A tyrosine on one of the helices sits amid the binding site on this target, a helix-turn-helix transcriptional regulator from Anaerococcus. Around it lie hydrophobic side chains, lysines and asparagines. The binder is a nanobody, and each mutant is compared with the parent, the best design up to that point. All structures and binding outcomes here come from computation, not from measurement.

Target sequence: MKEGRFKGVVVIEKVNKRLGNKLRRLRENNGKTQKSLSELFGISVSAISMYETGYRVPSDDIKKKYAAYFNVPVGDIFFAD

Starting nanobody: DVQLVESGGGLVQPGGSLRLSCAASGDISGINVYGWYRQAPGKQRELVATIFNGGLTGYADSVKGRFTISRDNAKNTVYLQMNSLRPEDTAVYYCNAIRGSRSRPSIDYWGQGTLVTVSS

A model of the two together, with the target as the first chain:
Amino acid sequence: MKEGRFKGVVVIEKVNKRLGNKLRRLRENNGKTQKSLSELFGISVSAISMYETGYRVPSDDIKKKYAAYFNVPVGDIFFAD
Amino acid sequence: DVQLVESGGGLVQPGGSLRLSCAASGDISGINVYGWYRQAPGKQRELVATIFNGGLTGYADSVKGRFTISRDNAKNTVYLQMNSLRPEDTAVYYCNAIRGSRSRPSIDYWGQGTLVTVSS
């Protein structure tokens, strides 16, 4: 039995979860807690948590901070698999 | 390797201003973020301000509106302009540089610190 969701909704959720997991792995491999990364970025811990669960996509400024901090092009993090 | 040398600390009265400098040298091409931390006696070291490649900044709530981090890329120097200083800003201030990596733990580099005392 196939799931009864729109294809677009399923794709969006997979992309968000995939992105969220990538962000979590970058942070964990780097040895930072959500709290310490949030302090570096000047945002709330709950914001980091929402990005890592895939609930929210970071703003352009926050995307740039991720790219700069982890030394990875923005596109490689946010627009590539 | 990376060397960080802070300067500009001193004794200042409440309401006064100081500008801290951090000169960076060595293998600095891979540094992604510079920051200022501070540690008061008996307290944990806390982040004060960060500046990222590209110029984006972040601040601790306790210093927003009073402190400004900036960078002169030609001189490889990071600054902390501290205005409206209060006794609770008294601490040793440390420059920090972070070499970030997608696949390995980051490497942090620290200066020796510069003392800021805010007292009547």
């Amino acid at each position: 039995m196939k799931e009864g969701r729109f294809k677009g909704v399923v794709v969006i959720e997979k992309v968000n979860k995939r992105l969220g997991n990538k962000l979590r792995r970058l942070r964990e491999n780097n040895g930072k807690t959500q709290k310490s990364l949030s302090e570096l970025f000047g945002i709330s811990v709950s914001a980091i948590s929402m990005y890592e669960t895939g609930y929210r996509v970071p703003s352009d400024d926050i995307k740039k901070k991720y790219a700069a901090y982890f030394n990875v092009p923005v596109g490689d993090i946010f627009f590539a698999d | 390797d990376v060397q960080l040398v802070e300067s500009g600390g001193g004794l200042v009265q409440p309401g006064g201003s100081l500008r801290l400098s951090c000169a960076a040298s060595g293998d600095i091409s891979g540094i992604n973020v510079y920051g200022w931390y501070r540690q008061a006696p008996g307290k944990q070291r806390e982040l004060v301000a960060t500046i990222f490649n590209g110029g984006l900044t972040g601040y601790a709530d306790s210093v927003k509106g009073r402190f400004t981090i900036s960078r002169d890329n030609a001189k490889n120097t990071v600054y902390l302009q501290m205005n409206s200083l209060r006794p609770e800003d008294t601490a040793v201030y440390y420059c920090n540089a972070i070499r970030g990596s997608r696949s390995r733990p980051s490497i942090d580099y620290w200066g020796q610190g510069t003392l800021v005392t805010v007292s009547s």

Residues are numbered sequentially along each chain, not by an antibody scheme. Edited positions always belong to the nanobody, and the contact partners named for them belong to the target.

At the start, the target's Tyr69 is surrounded by Asn32 and Val33 of CDR1, Phe52 of CDR2 and Ile98 of CDR3. CDR2 also lies along the target's Asp61, Lys64 and Lys65, while CDR3 reaches Asn30 and Val72.

## Mutant 1: Asn53→Glu

Asn53, in CDR2, only grazes the target's Ala68. With glutamate here, predicted binding is essentially unchanged. The new side chain is just as peripheral, and its charge apparently finds no partner. The parent stays.

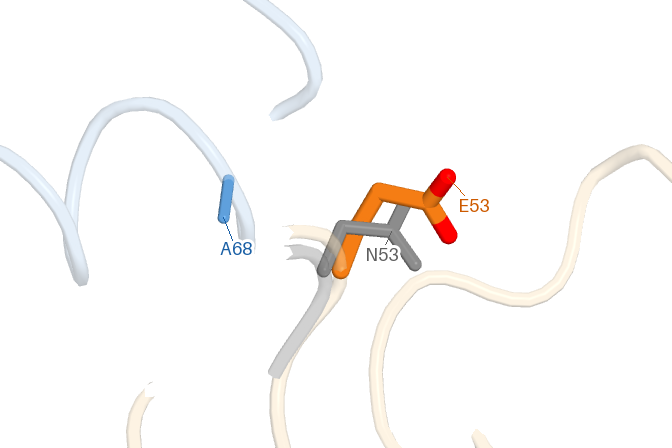
Asn53→Glu beside the target's Ala68, with the old side chain in gray, the new one in orange and target residues in blue. Only one of the repeated predictions is pictured each time, with dashes for its possible hydrogen bonds; only those that persist from model to model count as bonds in the text.

## Mutant 2: Leu56→Lys

Leu56, in CDR2, rests against the target's Asp61, Lys64 and Lys65. The mutant is predicted to bind far worse and is dropped. It has no reliable docked structure, but leucine plausibly covers the hydrocarbon stems of the target's lysines, where another positive charge would be unwelcome.

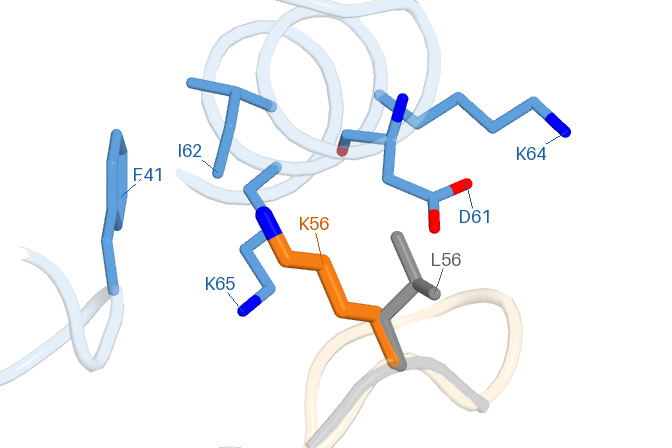
Leu56→Lys laid onto the parent's pose, near the target's Asp61, Lys64 and Lys65.

## Mutant 3: Phe52→Ala/Gly100→Asp

Phe52 lies among the target's Leu40, Phe41, Lys65, Ala68 and Tyr69, while Gly100 in CDR3 skims Asn30, Tyr69, Phe70 and Asn71. The pair is predicted to destabilize the complex severely and is not kept. No trustworthy pose emerges. Removing the ring could leave a cavity, and aspartate could crowd the loop, but the effects cannot be separated.

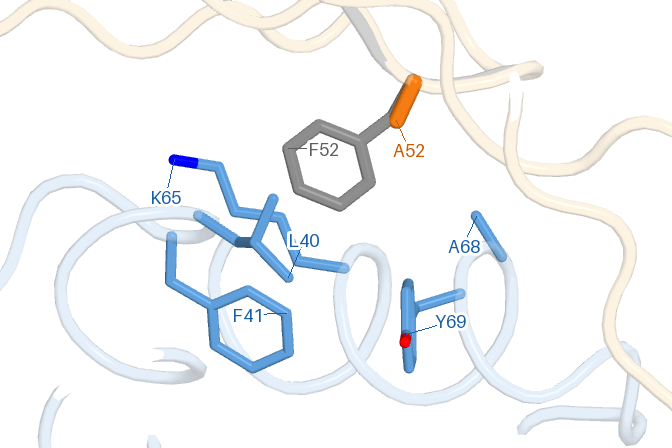
Phe52→Ala laid onto the parent's pose, among the target's Leu40, Phe41, Lys65, Ala68 and Tyr69.

## Mutant 4: Ile98→Arg/Ser106→Arg

In CDR3, Ile98 contacts the target's Leu40 and Tyr69, and Ser106 hydrogen-bonds to Asn30. This mutant underperforms badly in silico, so the parent stands. Its placement is uncertain. Either arginine may be too bulky, and the one at 98 would bring charge onto a hydrophobic surface.

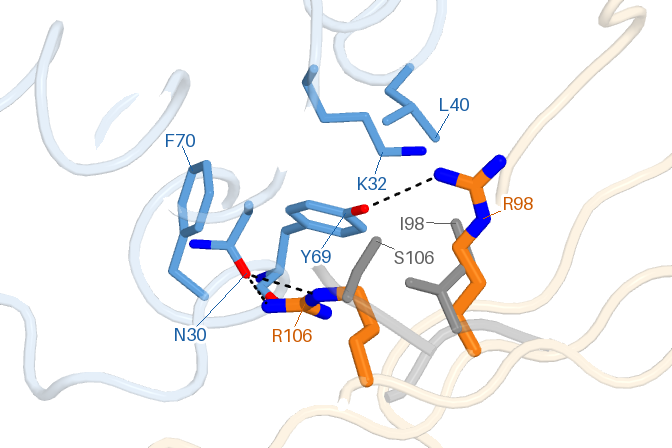
Ile98→Arg/Ser106→Arg with the target's Asn30, Lys32, Leu40, Tyr69 and Phe70.

## Mutant 5: Gly58→Ser

Gly58, in CDR2, makes only faint contact with the target's Gly42. Serine is predicted to improve binding, and this mutant becomes the parent. Ser58 hydrogen-bonds to the backbone of the target's Leu40. A small hydroxyl group seems to suit this spot, outweighing the bond that the nanobody's Asn32 loses to the Ala68 backbone.

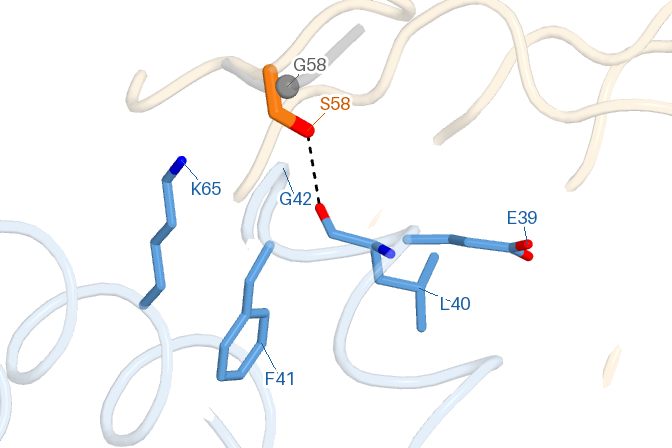
Gly58→Ser beside the target's Glu39, Leu40, Phe41 and Gly42.

## Mutant 6: Pro105→Trp

Pro105, in CDR3, brushes the target's Asn29, Asn30 and Gly31. Tryptophan is expected neither to help nor to hurt, and is not adopted. It leans on Asn30 and Gly31 and makes a main-chain hydrogen bond with Asn29. The nanobody's Thr50 meanwhile lets go of Leu40, so gains and losses may cancel.

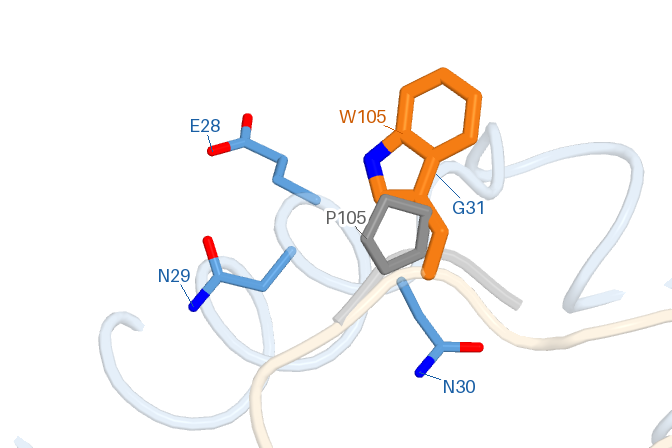
Pro105→Trp near the target's Asn29, Asn30 and Gly31.

## Mutant 7: Phe52→Trp

Phe52 sits against the target's Leu40, Phe41, Lys65, Ala68 and Tyr69. The larger ring is predicted to impair binding sharply and is rejected. Trp52 keeps these partners except Ala68, but the nanobody's Thr57 loses its hydrogen bond to Lys65, and Asn32 trades its bond to Tyr69 for one to Ala68. The indole probably unsettles the fit of its neighbors.

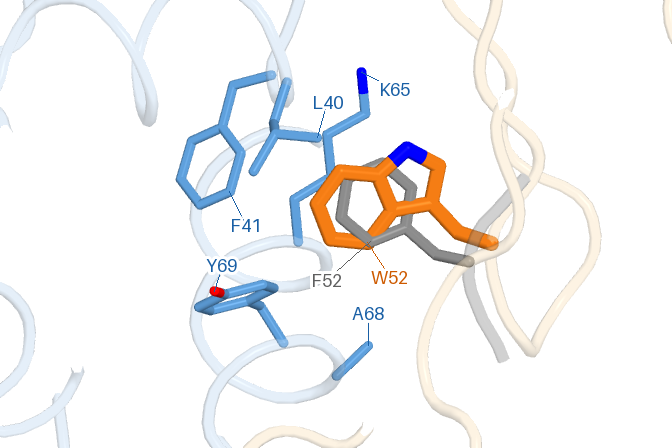
Phe52→Trp among the target's Leu40, Phe41, Lys65, Ala68 and Tyr69.

## Mutant 8: Arg104→Leu

Arg104, in CDR3, is at the fringe of the target's Asn29 and Asn30. The mutant performs on a par with the parent in silico and is set aside. Leu104 bonds to Asn30 through its backbone, which needs no particular side chain, suggesting that the arginine contributes little.

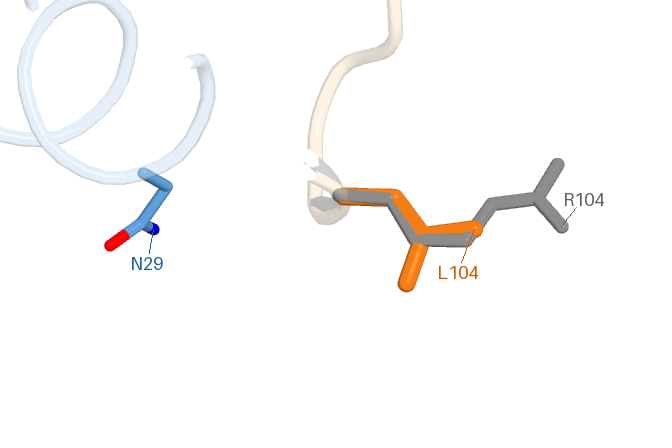
Arg104→Leu next to the target's Asn29.

## Mutant 9: Arg102→Val

Arg102, in CDR3, touches the target's Val72 and shares a backbone hydrogen bond with Phe70. Valine leaves the predicted stability of the complex about the same, and arginine stays. Val102 lacks that bond but meets Leu26 as well as Val72, perhaps an even exchange of polar for hydrophobic contact.

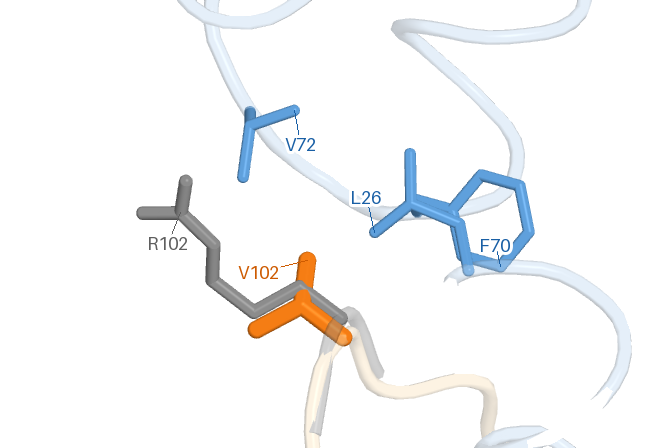
Arg102→Val with the target's Leu26, Phe70 and Val72.

## Mutant 10: Asn53→Pro

Asn53 still has only a glancing contact with the target's Ala68. Proline is predicted to stabilize the complex and is carried forward. Its ring settles against Ala68, and the nanobody's Asn32 shifts from Tyr69 toward Ala68 and Asn71. Unlike glutamate, proline offers a compact nonpolar surface to the alanine, and it may also stiffen CDR2.

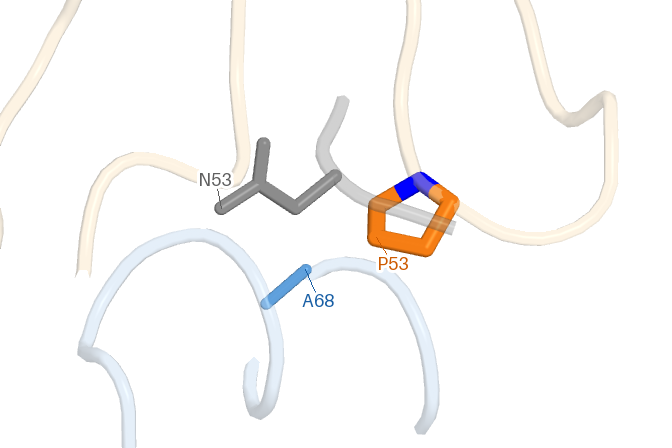
Asn53→Pro beside the target's Ala68.

## Mutant 11: Phe52→Leu/Ser103→Thr

In this parent, Phe52 contacts the target's Phe41 and Lys65, and Ser103 in CDR3 just reaches Asn29. Together the edits are expected to hurt binding greatly, and both are discarded. Leu52 touches Lys65, Ala68 and Tyr69 but not Phe41, while Thr103 remains marginal. The lost aromatic pairing is the likelier cause, although neither edit is tested alone.

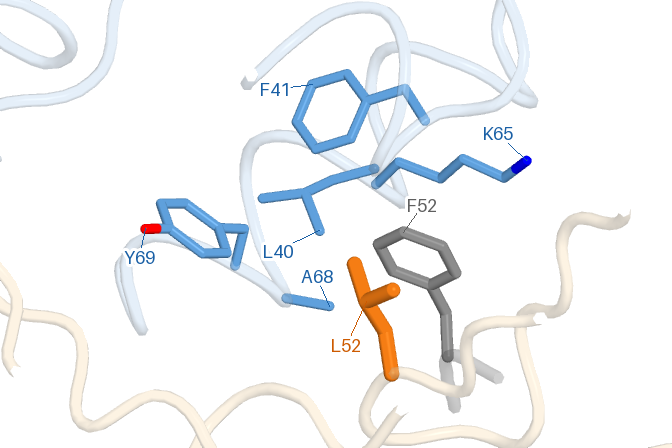
Phe52→Leu among the target's Leu40, Phe41, Lys65, Ala68 and Tyr69.

## Mutant 12: Val33→Met

Val33, in CDR1, lies against the target's Ala68 and Tyr69. The methionine mutant is predicted to bind worse, so valine is retained. Met33 keeps only Tyr69, and in CDR3, Ile98 loses Leu40 and Ser106 loses Asn30. The longer side chain may nudge that loop out of place.

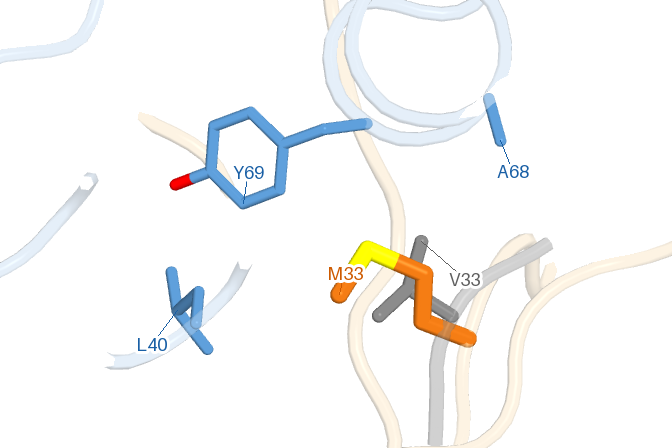
Val33→Met with the target's Leu40, Ala68 and Tyr69.

## Mutant 13: Ile98→Val/Ser101→Arg

Ile98 spans the target's Leu40 and Tyr69, and the backbone of Ser101, also in CDR3, hydrogen-bonds to Asn30. The double mutant outperforms the parent in silico and replaces it. Val98 keeps only Tyr69, and Arg101 hardly reaches Phe70 and Asn71. Nearby, the nanobody's Gly100 gains a backbone bond to Asn71 and Pro105 closes onto Asn30. The benefit may come from CDR3 resettling, and neither edit can be credited alone.

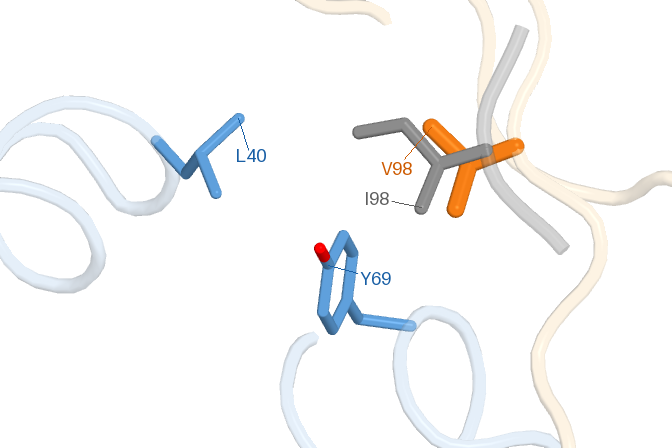
Ile98→Val beside the target's Leu40 and Tyr69.

## Mutant 14: Leu56→Pro/Ser106→Ala

Leu56 covers the target's Asp61, Lys64 and Lys65, and Ser106 now hydrogen-bonds to Tyr69. The combination is predicted to impair binding heavily and is not taken up. Pro56 retains only a trace of contact with Lys65, and Ala106 has no hydroxyl to offer Tyr69. Either loss, or both, could be responsible.

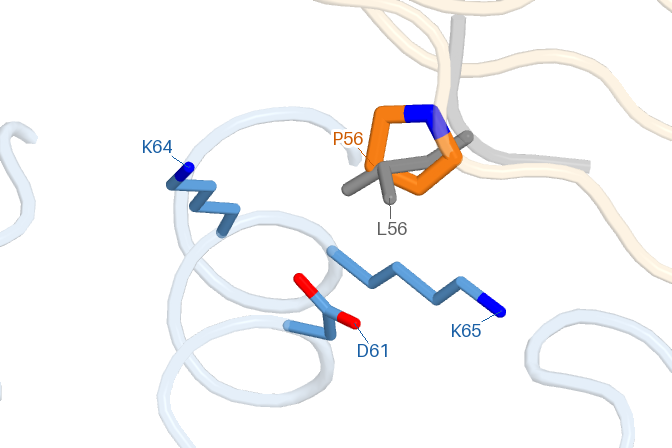
Leu56→Pro with the target's Asp61, Lys64 and Lys65.

## Mutant 15: Ser106→His

This edit alone replaces the serine bonded to the target's Tyr69. It is expected to hurt binding, and the parent is unchanged. His106 touches Tyr69 and Asn30 but bonds to Asn30 instead, and the nanobody's Pro105 comes away from that asparagine. The ring probably takes up room the loop needs.

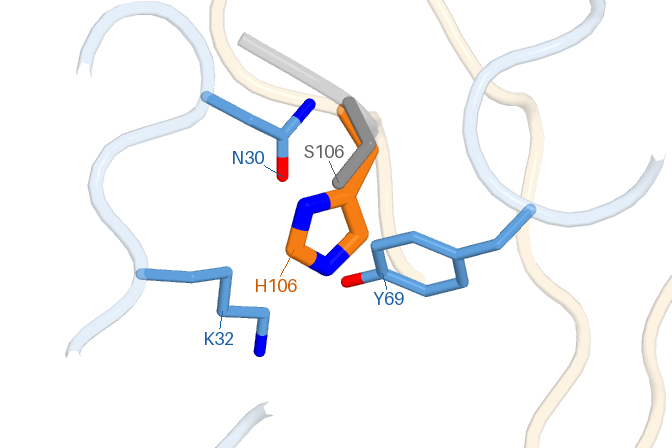
Ser106→His among the target's Asn30, Lys32 and Tyr69.

## Mutant 16: Val98→Met

Val98 rests on the target's Tyr69. With methionine, the design is predicted to bind about equally well, so valine remains. Met98 reaches Leu40 too, as isoleucine did, with no evident gain. The position seems to accept nonpolar side chains of different lengths.

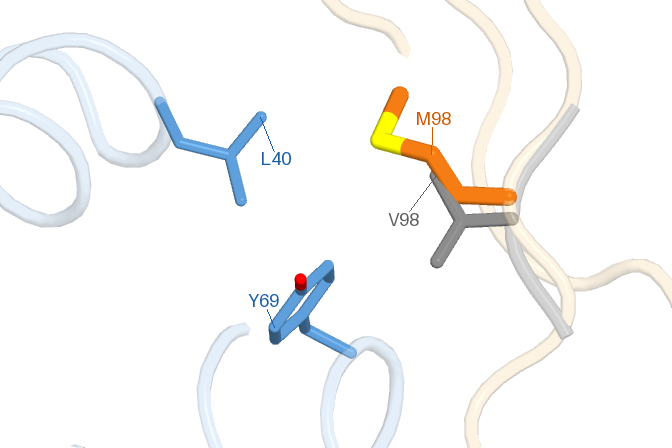
Val98→Met beside the target's Leu40 and Tyr69.

## Mutant 17: Leu56→Ile

Leu56 lies across the target's Asp61, Lys64 and Lys65. Its isomer underperforms in silico and is not kept. Ile56 misses Asp61, and the backbone of the neighboring Thr57 no longer bonds to Lys65. Branching closer to the main chain likely spoils the fit, so shape appears to matter here as well as hydrophobicity.

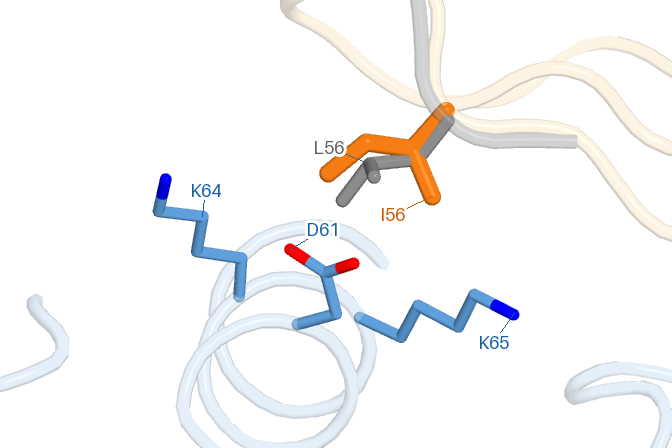
Leu56→Ile with the target's Asp61, Lys64 and Lys65.

## Mutant 18: Ser58→Lys

Ser58 bonds to the backbone of the target's Leu40 and touches Phe41. Lysine is predicted to destabilize the complex markedly, and serine stays. No dependable pose is found, so the cause is uncertain. A long, charged side chain may not fit where serine does, and it would be near the target's Lys65.

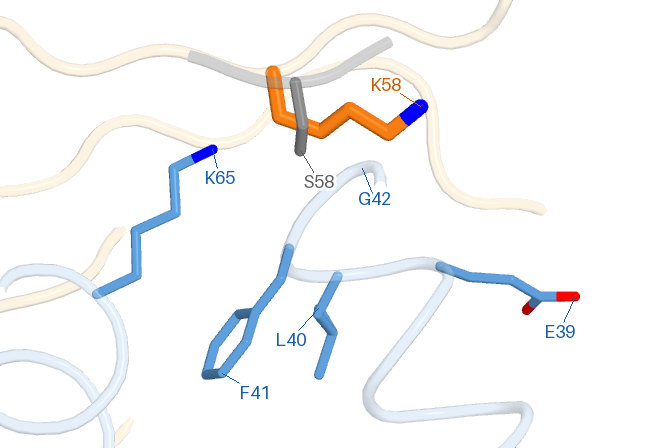
Ser58→Lys near the target's Leu40, Phe41, Gly42 and Lys65.

## Mutant 19: Leu56→Phe/Ser58→Ala

Leu56 contacts the target's Asp61, Lys64 and Lys65, while Ser58 engages Leu40 and Phe41. This mutant is predicted to bind much worse and is dropped. Phe56 loses Lys65, and Ala58 still touches Phe41 but cannot make serine's bond to Leu40. Both changes plausibly cost something, in unknown shares.

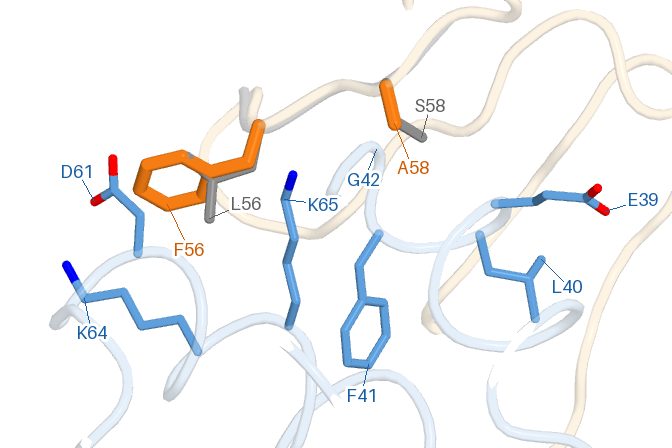
Leu56→Phe/Ser58→Ala with the target's Leu40, Phe41, Asp61, Lys64 and Lys65.

## The resulting design

The best design is mutant 13, which carries Asn53→Pro/Gly58→Ser/Ile98→Val/Ser101→Arg. It is predicted to bind far better than the starting nanobody, with a confidently modelled interface.

Final nanobody: DVQLVESGGGLVQPGGSLRLSCAASGDISGINVYGWYRQAPGKQRELVATIFPGGLTSYADSVKGRFTISRDNAKNTVYLQMNSLRPEDTAVYYCNAVRGRRSRPSIDYWGQGTLVTVSS

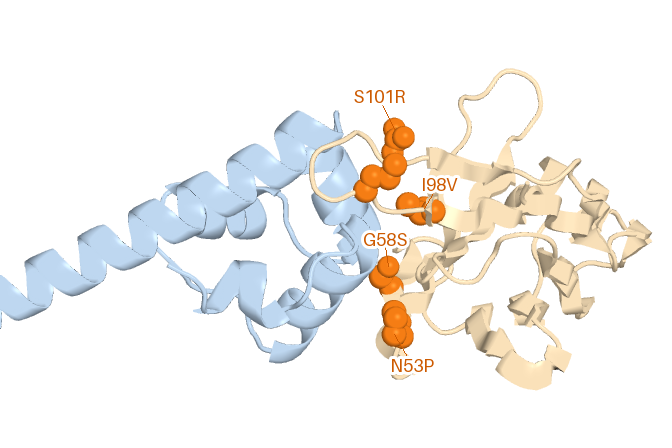
The whole final complex, with the target in pale blue, the nanobody in pale orange and side chains that differ from the start as orange spheres.

## What the target wants

The predictions favor a closely fitted CDR2. That means phenylalanine at 52 against the target's Phe41 and Lys65, proline at 53 on Ala68, and leucine at 56 across Asp61, Lys64 and Lys65. Serine at 58 supplies a hydroxyl to the Leu40 backbone, while the backbone of Thr57 bonds to Lys65. Every mutant that replaces Phe52 or Leu56 is predicted to bind worse, including single edits to similar side chains.

Around the target's Tyr69, the predictions favor valine at 33, a nonpolar residue such as valine or methionine at 98, and serine at 106. The nanobody's Gly100 bonds to Asn71, and its Arg102 ends up in a salt bridge with Asp76, although valine did as well there in an earlier parent. Positions 104 and 105 also seem tolerant.

The changes to avoid, on these predictions, are lysine at 56 or 58, extra bulk at 33, 52 or 106, and isoleucine in place of Leu56. Added contacts are not enough by themselves: the modelled gains come with small residues that fit closely or with a modest resettling of CDR3.